Substitutions in a minibinder against a STAS domain-containing protein

The target was a STAS domain-containing protein, with this sequence: MNEITILHLKGTLIAPIQVELHDKAALNLQEEILRRIEQREATGLIIDISAISIVDSFMARLLADTAKSARLMGVETVLVGMRKEVVITLIQLGMSLSGVETALNMEEGMELLDQLREKAAWADDSGAH

The starting minibinder had this sequence: SVPELMSDVKRKFEEKFSKLEKLILGSVPGSEIPAHKQFLADQKRLFGQLIRVRGYDAEKLPTAKEQKEYAEELMNTINELLEVIKGTFIN

In silico complex, binder last:
């Protein structure tokens, strides 16, 4: 049962996670995302978890690792739609999303992603604001 | 208003978190202080995210009474989570 389709829109990969994934399905999704990034199909990644209210330590670590791996490949990543239950769970687990950009929803996430891409271009050029 | 309610929650949280940080860092060996500072900074960022999410949820509530009750519940949740963090280090 494949509940997740990776969307590609104007150089951005969008992974909307609609249901809780079993470990193998989550690993397969991560591999597919990173494969598309390696093939230079995108310059940005949005992972949308707004449909998830339950996260365990495996899923939390996988999401963070995916975002970090994408960033190392030069792809700006934003995690969007983190529900209050998920945030509480991360605090209770003593986990962090250090190095992972987050936004409240897709609209805010796309805006942040545009800012991150502009900032990266600015750092490369270093000439203007 | 919801922005005023969330600003009050954030102010109360920051005051409590600062006191907790001092307590934790005063109870650990000096060589461990940098790692604990980083952990607490990361946790503080998650609390900031929680307040933002709950502020957006509160905006959707139809009355000021419901919005105020929601902010009070949020503060109770924050206090419970701070006790969890404290218990990890200080009992």
């Amino acid at each position: 049962m494949n509940e997740i389709t990776i969307l590609h829109l104007k150089g951005t990969l969008i992974a909307p996670i609609q249901v809780e994934l079993h470990d193998k399905a989550a690993l397969n999704l991560q591999e597919e995302i990173l494969r598309r990034i390696e093939q230079r199909e995108a310059t940005g990644l949005i992972i949308d978890i707004s449909a998830i209210s339950i996260v365990d330590s495996f899923m939390a670590r996988l999401l963070a690792d995916t975002a970090k791996s994408a960033r190392l490949m030069g792809v700006e990543t934003v995690l969007v739609g983190m529900r209050k239950e998920v945030v509480i769970t991360l605090i209770q687990l003593g986990m962090s999303l250090s190095g992972v950009e987050t936004a409240l929803n897709m609209e805010e996430g796309m805006e942040l992603l545009d800012q991150l891409r502009e900032k990266a271009a600015w750092a490369d050029d270093s000439g203007a604001h | 208003s919801v922005p005023e309610l969330m600003s009050d929650v954030k102010r109360k949280f920051e005051e409590k978190f600062s006191k907790l940080e001092k307590l934790i860092l005063g109870s650990v060996p000096g060589s461990e202080i940098p790692a604990h500072k980083q952990f607490l900074a990361d946790q503080k960022r998650l609390f900031g995210q929680l307040i933002r999410v709950r502020g957006y949820d509160a905006e959707k509530l139809p009355t000021a009474k419901e919005q105020k009750e929601y902010a009070e519940e949020l503060m109770n949740t924050i206090n419970e989570l701070l006790e969890v963090i404290k218990g990890t280090f200080i009992n």

All structures and effects described here were computed from models of the binding interface, not measured.

The first trial made p.Thr77Ile in the binder's third helix, where the threonine rested against target Ile88. Predicted affinity fell sharply, and the starting design remained the current lead. The variant could not be placed reliably on the target, so there were no new contacts to interpret. Isoleucine is bulkier than threonine and lacks its hydroxyl, and either difference may have mattered.

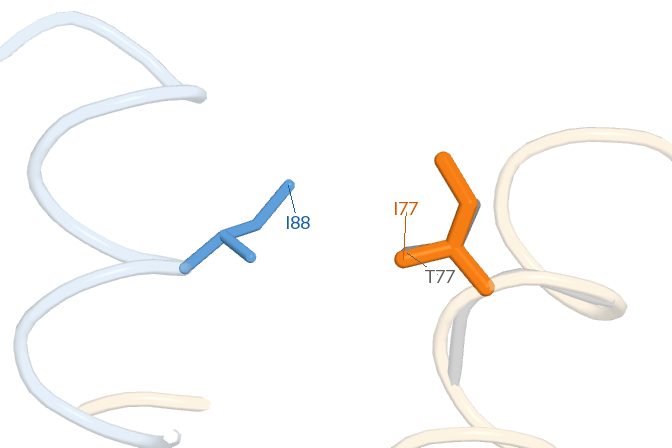
The p.Thr77Ile variant laid onto the earlier design's pose, with the old side chain in gray, the new one in orange and target Ile88 in blue. The close-ups each come from a single predicted structure, whose polar contacts are dashed; the text follows the consensus of the predictions, so the two can differ.

Further along the same helix, p.Thr88Lys replaced a binder threonine that had no consistent contact with the target. The predicted effect was large and positive, and the variant became the current lead. The lysine formed a hydrogen bond to the backbone of target Gln92, probably because it could span a gap that threonine could not. Elsewhere, binder Asp42 gained contact with target Ser98, while binder Arg52 and Val53 lost their packing against target Leu104.

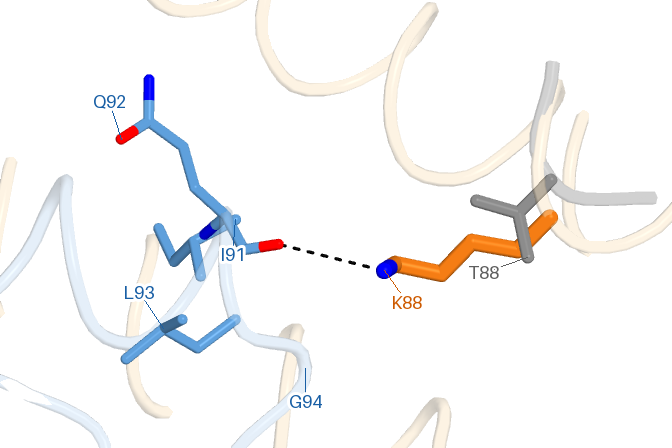
Binder p.Thr88Lys beside target Ile91, Gln92, Leu93 and Gly94.

The third trial turned to the binder's second helix with p.Leu46Phe, at a leucine that lay against target Leu90 and Ile91. Predicted affinity dropped steeply, so the leucine stayed. No dependable binding arrangement emerged for the variant. A likely explanation is that a broad, rigid ring did not fit the hydrophobic space that leucine had occupied.

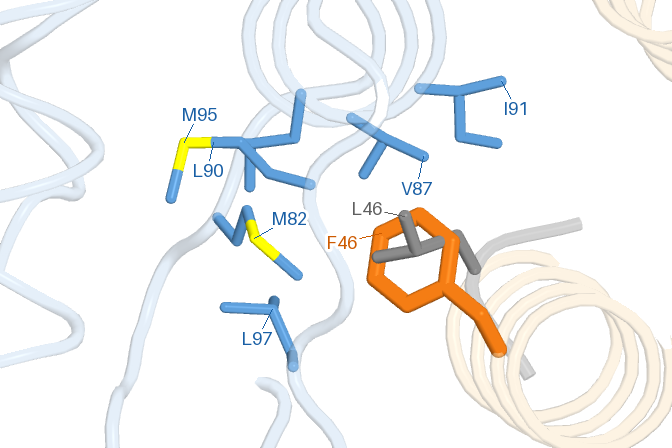
Binder p.Leu46Phe among target Met82, Val87, Leu90, Ile91, Met95 and Leu97.

Next, p.Lys88Arg exchanged the binder lysine that hydrogen-bonded to the backbone of target Gln92. Predicted affinity was essentially unchanged, and lysine was retained. The arginine only grazed target Leu93 and Gly94. Since the hydrogen bond disappeared at no evident cost, a long polar side chain may have mattered more here than that particular bond.

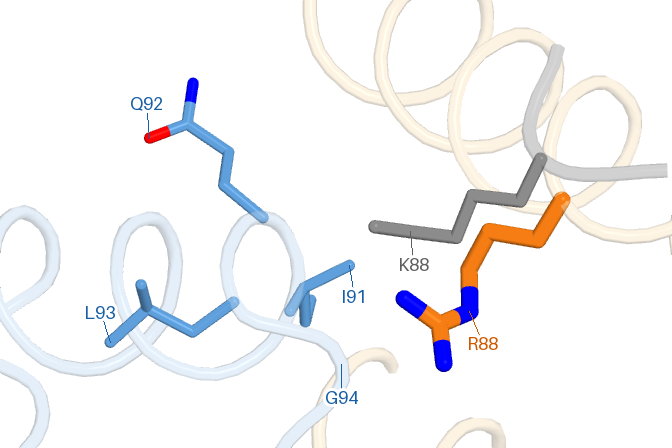
Binder p.Lys88Arg with target Ile91, Gln92, Leu93 and Gly94.

With p.Leu46Glu, the fifth trial returned to the binder leucine seated on target Leu90 and Ile91. The predicted effect was strongly negative, and the substitution was dropped. Once again, the binder's position on the target was uncertain. Burying a carboxylate among hydrophobic groups is costly, and together with the phenylalanine result this suggested a site sensitive to both shape and polarity.

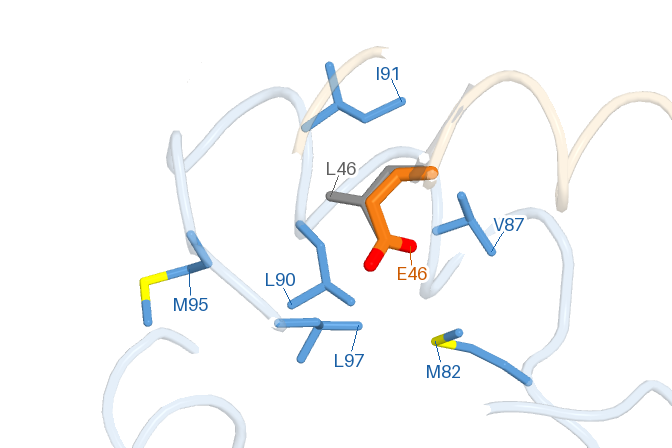
The p.Leu46Glu variant laid onto the earlier design's pose, near target Val87, Leu90, Ile91 and Leu97.

The sixth trial, p.Ile33Val, shortened a residue in the binder's second helix that made no stable contact with the target. Predicted affinity held level, and the current lead stood. Valine likewise stayed clear of the target, which probably explains why one carbon fewer mattered so little. Binder Arg52 regained its packing against target Leu104, without apparent benefit.

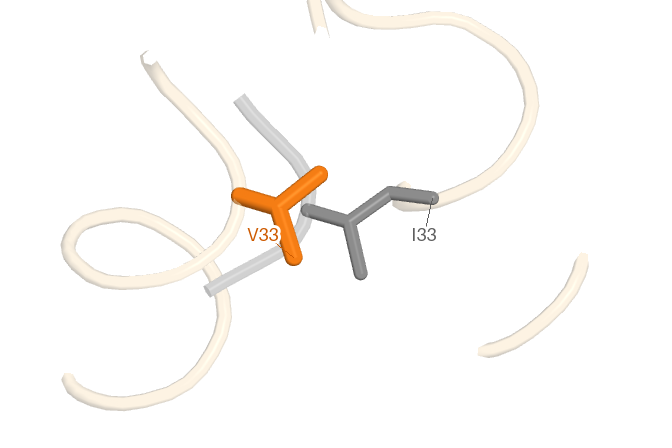
Binder p.Ile33Val, with no target residue near enough to be drawn.

In the same helix, p.Gln49Ile replaced a glutamine that touched target Met82 and hydrogen-bonded to target Thr102. Predicted affinity rose, and the substitution joined Lys88 in the current lead. The isoleucine kept the Met82 contact and gave up the hydrogen bond, while binder Val53 settled back against target Leu104. A nonpolar partner for the methionine plausibly outweighed a polar bond that had to compete with water.

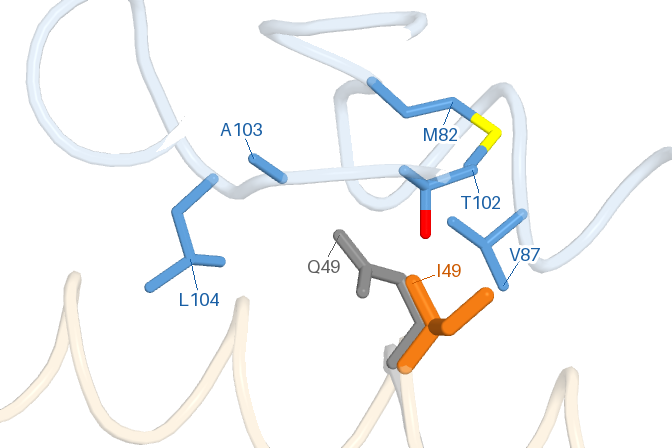
Binder p.Gln49Ile with target Met82, Val87, Thr102, Ala103 and Leu104.

The eighth trial, p.Lys88Leu, removed the binder amine that bonded to the backbone of target Gln92. The predicted effect was negative, so lysine was kept. Leucine found no lasting contact with the target. Shorter than lysine or arginine and wholly nonpolar, it seemed a poor match for the backbone groups where the target helix gives way to a loop.

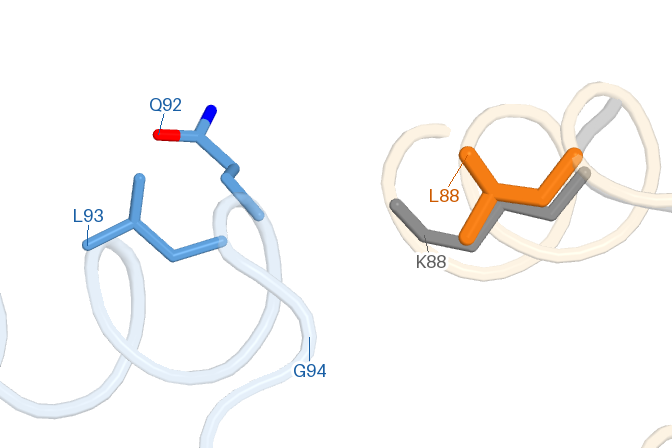
Binder p.Lys88Leu near target Gln92, Leu93 and Gly94.

Back on the binder's second helix, p.Arg52Gln altered an arginine that leaned on target Leu104 and formed a salt bridge with target Glu108. There was no appreciable change in predicted affinity, and arginine stayed. Glutamine preserved the Leu104 packing without the salt bridge. The charge pair therefore appeared to contribute little, as is common for salt bridges open to solvent.

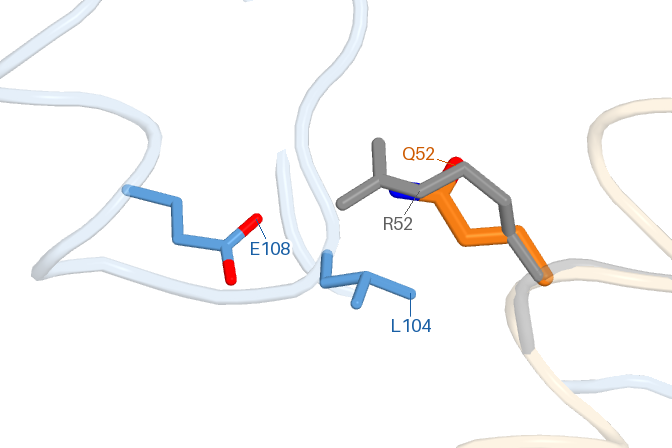
Binder p.Arg52Gln beside target Leu104 and Glu108.

The tenth trial, p.Asp42Glu, lengthened an acidic side chain on the binder's second helix that lay against Ser96 and Ser98 in a target loop. The predicted effect was neutral, and aspartate was retained. Glutamate kept that packing and added hydrogen bonds to both serines. The cost of desolvating and ordering a longer side chain may have cancelled what those bonds offered.

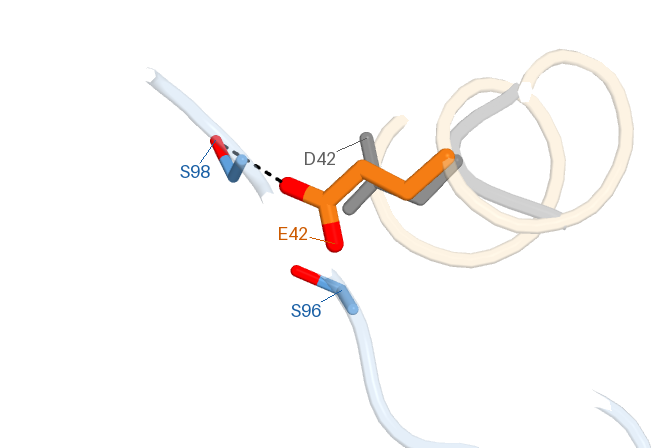
Binder p.Asp42Glu with target Ser96 and Ser98.

Then came p.Arg54Tyr, at an arginine in the binder's second helix that lay alongside target Lys84. Predicted affinity rose, and Tyr54 was carried forward with Ile49 and Lys88. The tyrosine still contacted Lys84, which now also formed a hydrogen bond with binder Tyr70 and a salt bridge with binder Glu73. Binder Tyr56 gained a hydrogen bond to target Asn105, while binder Val53 lost contact with target Leu104. Replacing a positive charge with a ring may have relieved repulsion and given the lysine a better surface to rest on.

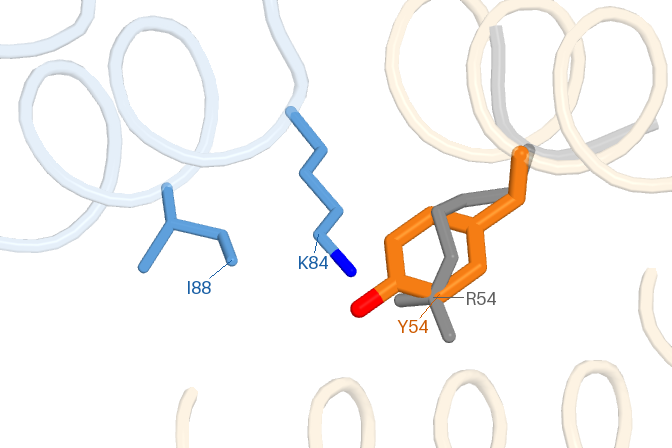
Binder p.Arg54Tyr next to target Lys84 and Ile88.

In the twelfth trial, p.Arg52Phe put a ring in place of the binder arginine that met target Leu104 and paired with target Glu108. Predicted affinity fell, and the current lead was unchanged. Phenylalanine contacted Leu104 but could form no salt bridge. Glutamine had lost that bridge harmlessly, so the likelier problem was a rigid, nonpolar ring close to the target's carboxylate.

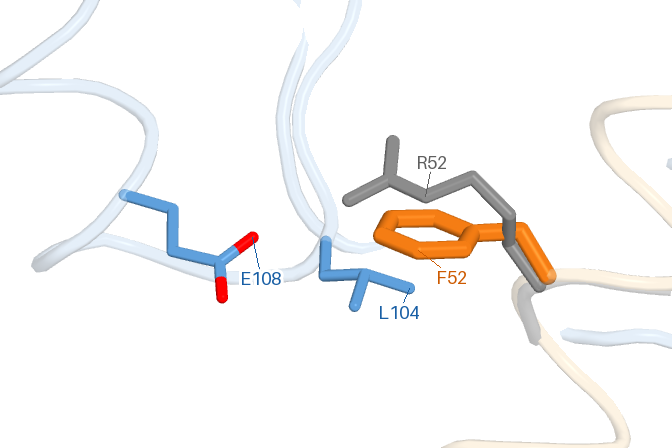
Binder p.Arg52Phe with target Leu104 and Glu108.

The next substitution was p.Lys88Gln. In the model of the current lead, this binder lysine only brushed target Gln92, Leu93 and Gly94. Predicted affinity stayed about the same, and lysine remained. The new glutamine made only a glancing contact with target Gln92. The result suggested that a fairly long polar side chain sufficed even without a charge, although such faint contacts did not fully explain the preference.

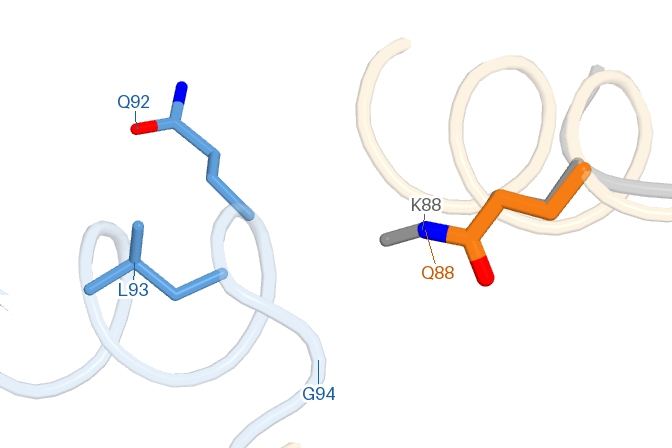
Binder p.Lys88Gln alongside target Gln92, Leu93 and Gly94.

The fourteenth trial introduced p.Phe39Pro into the binder's second helix, where the phenylalanine covered Gly94 in a target loop. The predicted effect was negligible, and the substitution was not taken up. Proline made no regular contact with the target, implying that the ring had added little. Proline often disturbs helices, and the contacts did not explain why it was tolerated here.

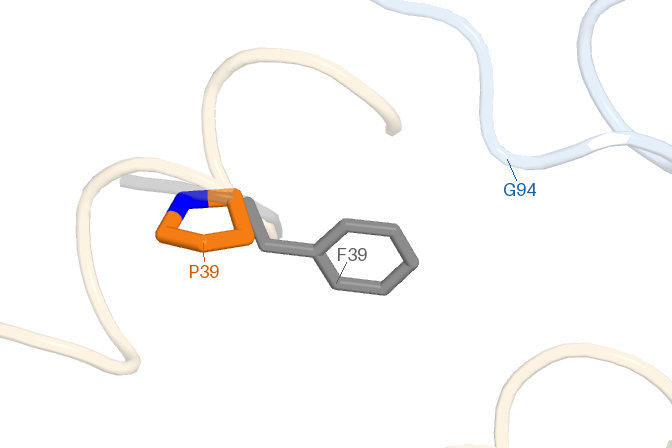
Binder p.Phe39Pro near target Gly94.

One helical turn along, p.Gln43Asp replaced a binder glutamine that hydrogen-bonded to the backbone of target Met95. Predicted affinity hardly moved, and glutamine was kept. The shorter aspartate had no persistent partner on the target. This backbone bond, too, appeared dispensable, perhaps because water could satisfy the loop about as well.

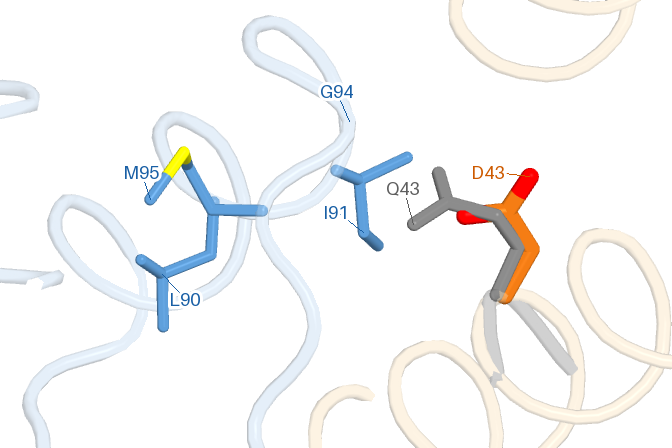
Binder p.Gln43Asp with target Leu90, Ile91, Gly94 and Met95.

The sixteenth trial, p.Tyr56Ser, removed a ring from the binder's second helix that sat against target Leu104 and hydrogen-bonded to target Asn105. The predicted effect was again neutral, leaving tyrosine in the current lead. Serine scarcely reached Leu104 and made no bond to Asn105, while binder Ile49 picked up contact with target Thr102. Either the tyrosine contributed little or the neighboring adjustment made up for it.

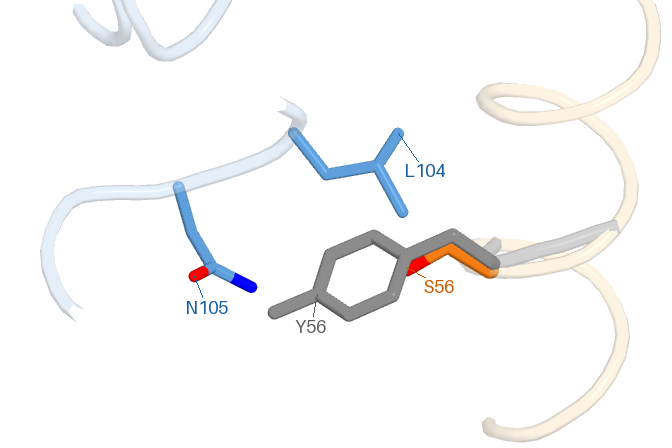
Binder p.Tyr56Ser beside target Leu104 and Asn105.

In the same binder helix, p.Leu50Ala trimmed a leucine nestled against Lys84, Val87 and Ile88 on a target helix. Predicted affinity was little changed, and leucine stayed. Alanine retained only the Val87 contact. Binder Tyr54 now reached target Ile88, and binder Ile49 lost its packing against target Met82. The tyrosine may have covered some of the vacated surface, so this tolerance might not hold without it.

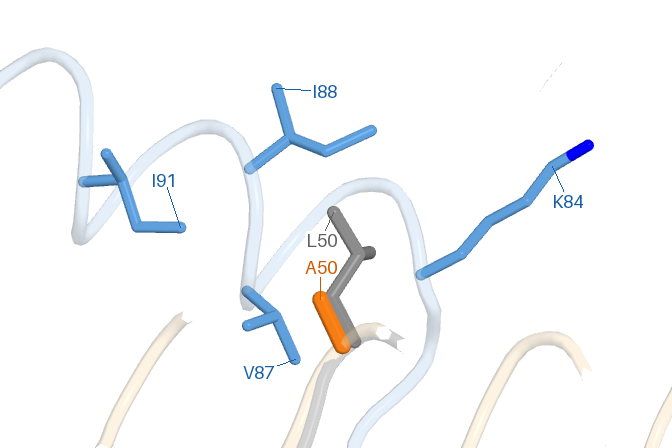
Binder p.Leu50Ala among target Lys84, Val87, Ile88 and Ile91.

With p.Arg52Lys, another basic residue took the place of the binder arginine that engaged target Leu104 and Glu108. No clear shift in predicted affinity followed, and arginine was retained. Lysine touched those target residues only lightly. Taken with glutamine and phenylalanine, it suggested that the position accepted flexible polar side chains whether or not they made a firm salt bridge.

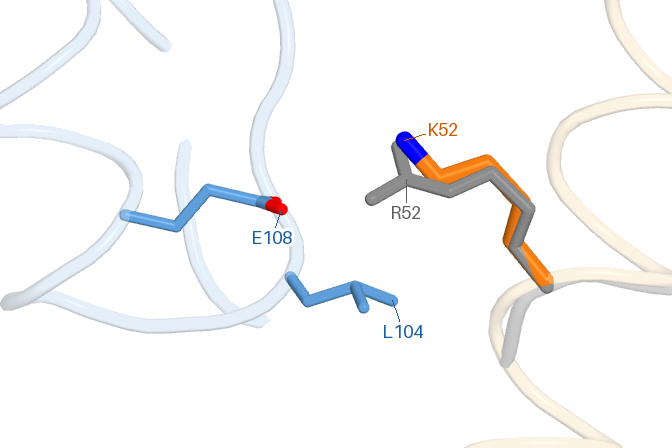
Binder p.Arg52Lys near target Leu104 and Glu108.

On the binder's third helix, p.Glu73Met replaced the glutamate that formed a salt bridge with target Lys84. Predicted affinity remained level, and the current lead stood. Methionine made no sustained target contact, and the hydrogen bond from binder Tyr70 to Lys84 also vanished. These polar interactions had appeared with Tyr54, so losing them without penalty suggested that they were not the main source of its benefit.

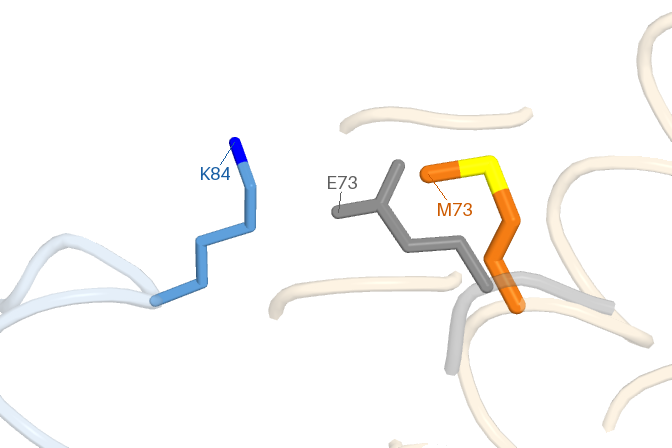
Binder p.Glu73Met with target Lys84.

The best design overall carried p.Gln49Ile, p.Arg54Tyr and p.Thr88Lys. Its predicted affinity was far above that of the starting design, and its interface was modelled with confidence.

Its sequence was: SVPELMSDVKRKFEEKFSKLEKLILGSVPGSEIPAHKQFLADQKRLFGILIRVYGYDAEKLPTAKEQKEYAEELMNTINELLEVIKGKFIN

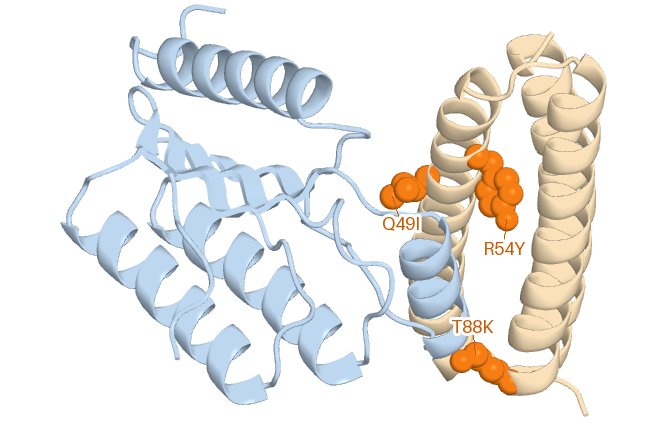
The whole final complex, with the target in pale blue, the binder in pale orange and the side chains from p.Gln49Ile, p.Arg54Tyr and p.Thr88Lys as orange spheres.

The predictions favored a binder whose second and third helices fitted closely over the target's hydrophobic surface at Met82, Val87, Ile88, Leu90, Ile91 and Leu97. Binder Leu46 and Thr77 were the most sensitive positions tested, and isoleucine was preferred to glutamine at position 49. Binder Phe47 and Leu81 also lay on this surface but were never varied, while Leu50 could shrink to alanine with Tyr54 present.

Around that core, the predictions favored tyrosine over arginine at binder position 54, beside target Lys84. They also favored a long polar side chain at binder position 88, near target Gln92, and a flexible polar one at position 52, near target Leu104 and Glu108. Lysine, arginine and glutamine served about equally at both. Individual hydrogen bonds and salt bridges from binder positions 42, 43, 52, 56 and 73 counted for little when changed one at a time, as did the ring at position 39. The binder residues to avoid, on these predictions, were phenylalanine or glutamate at 46, isoleucine at 77, phenylalanine at 52, and threonine or leucine at 88.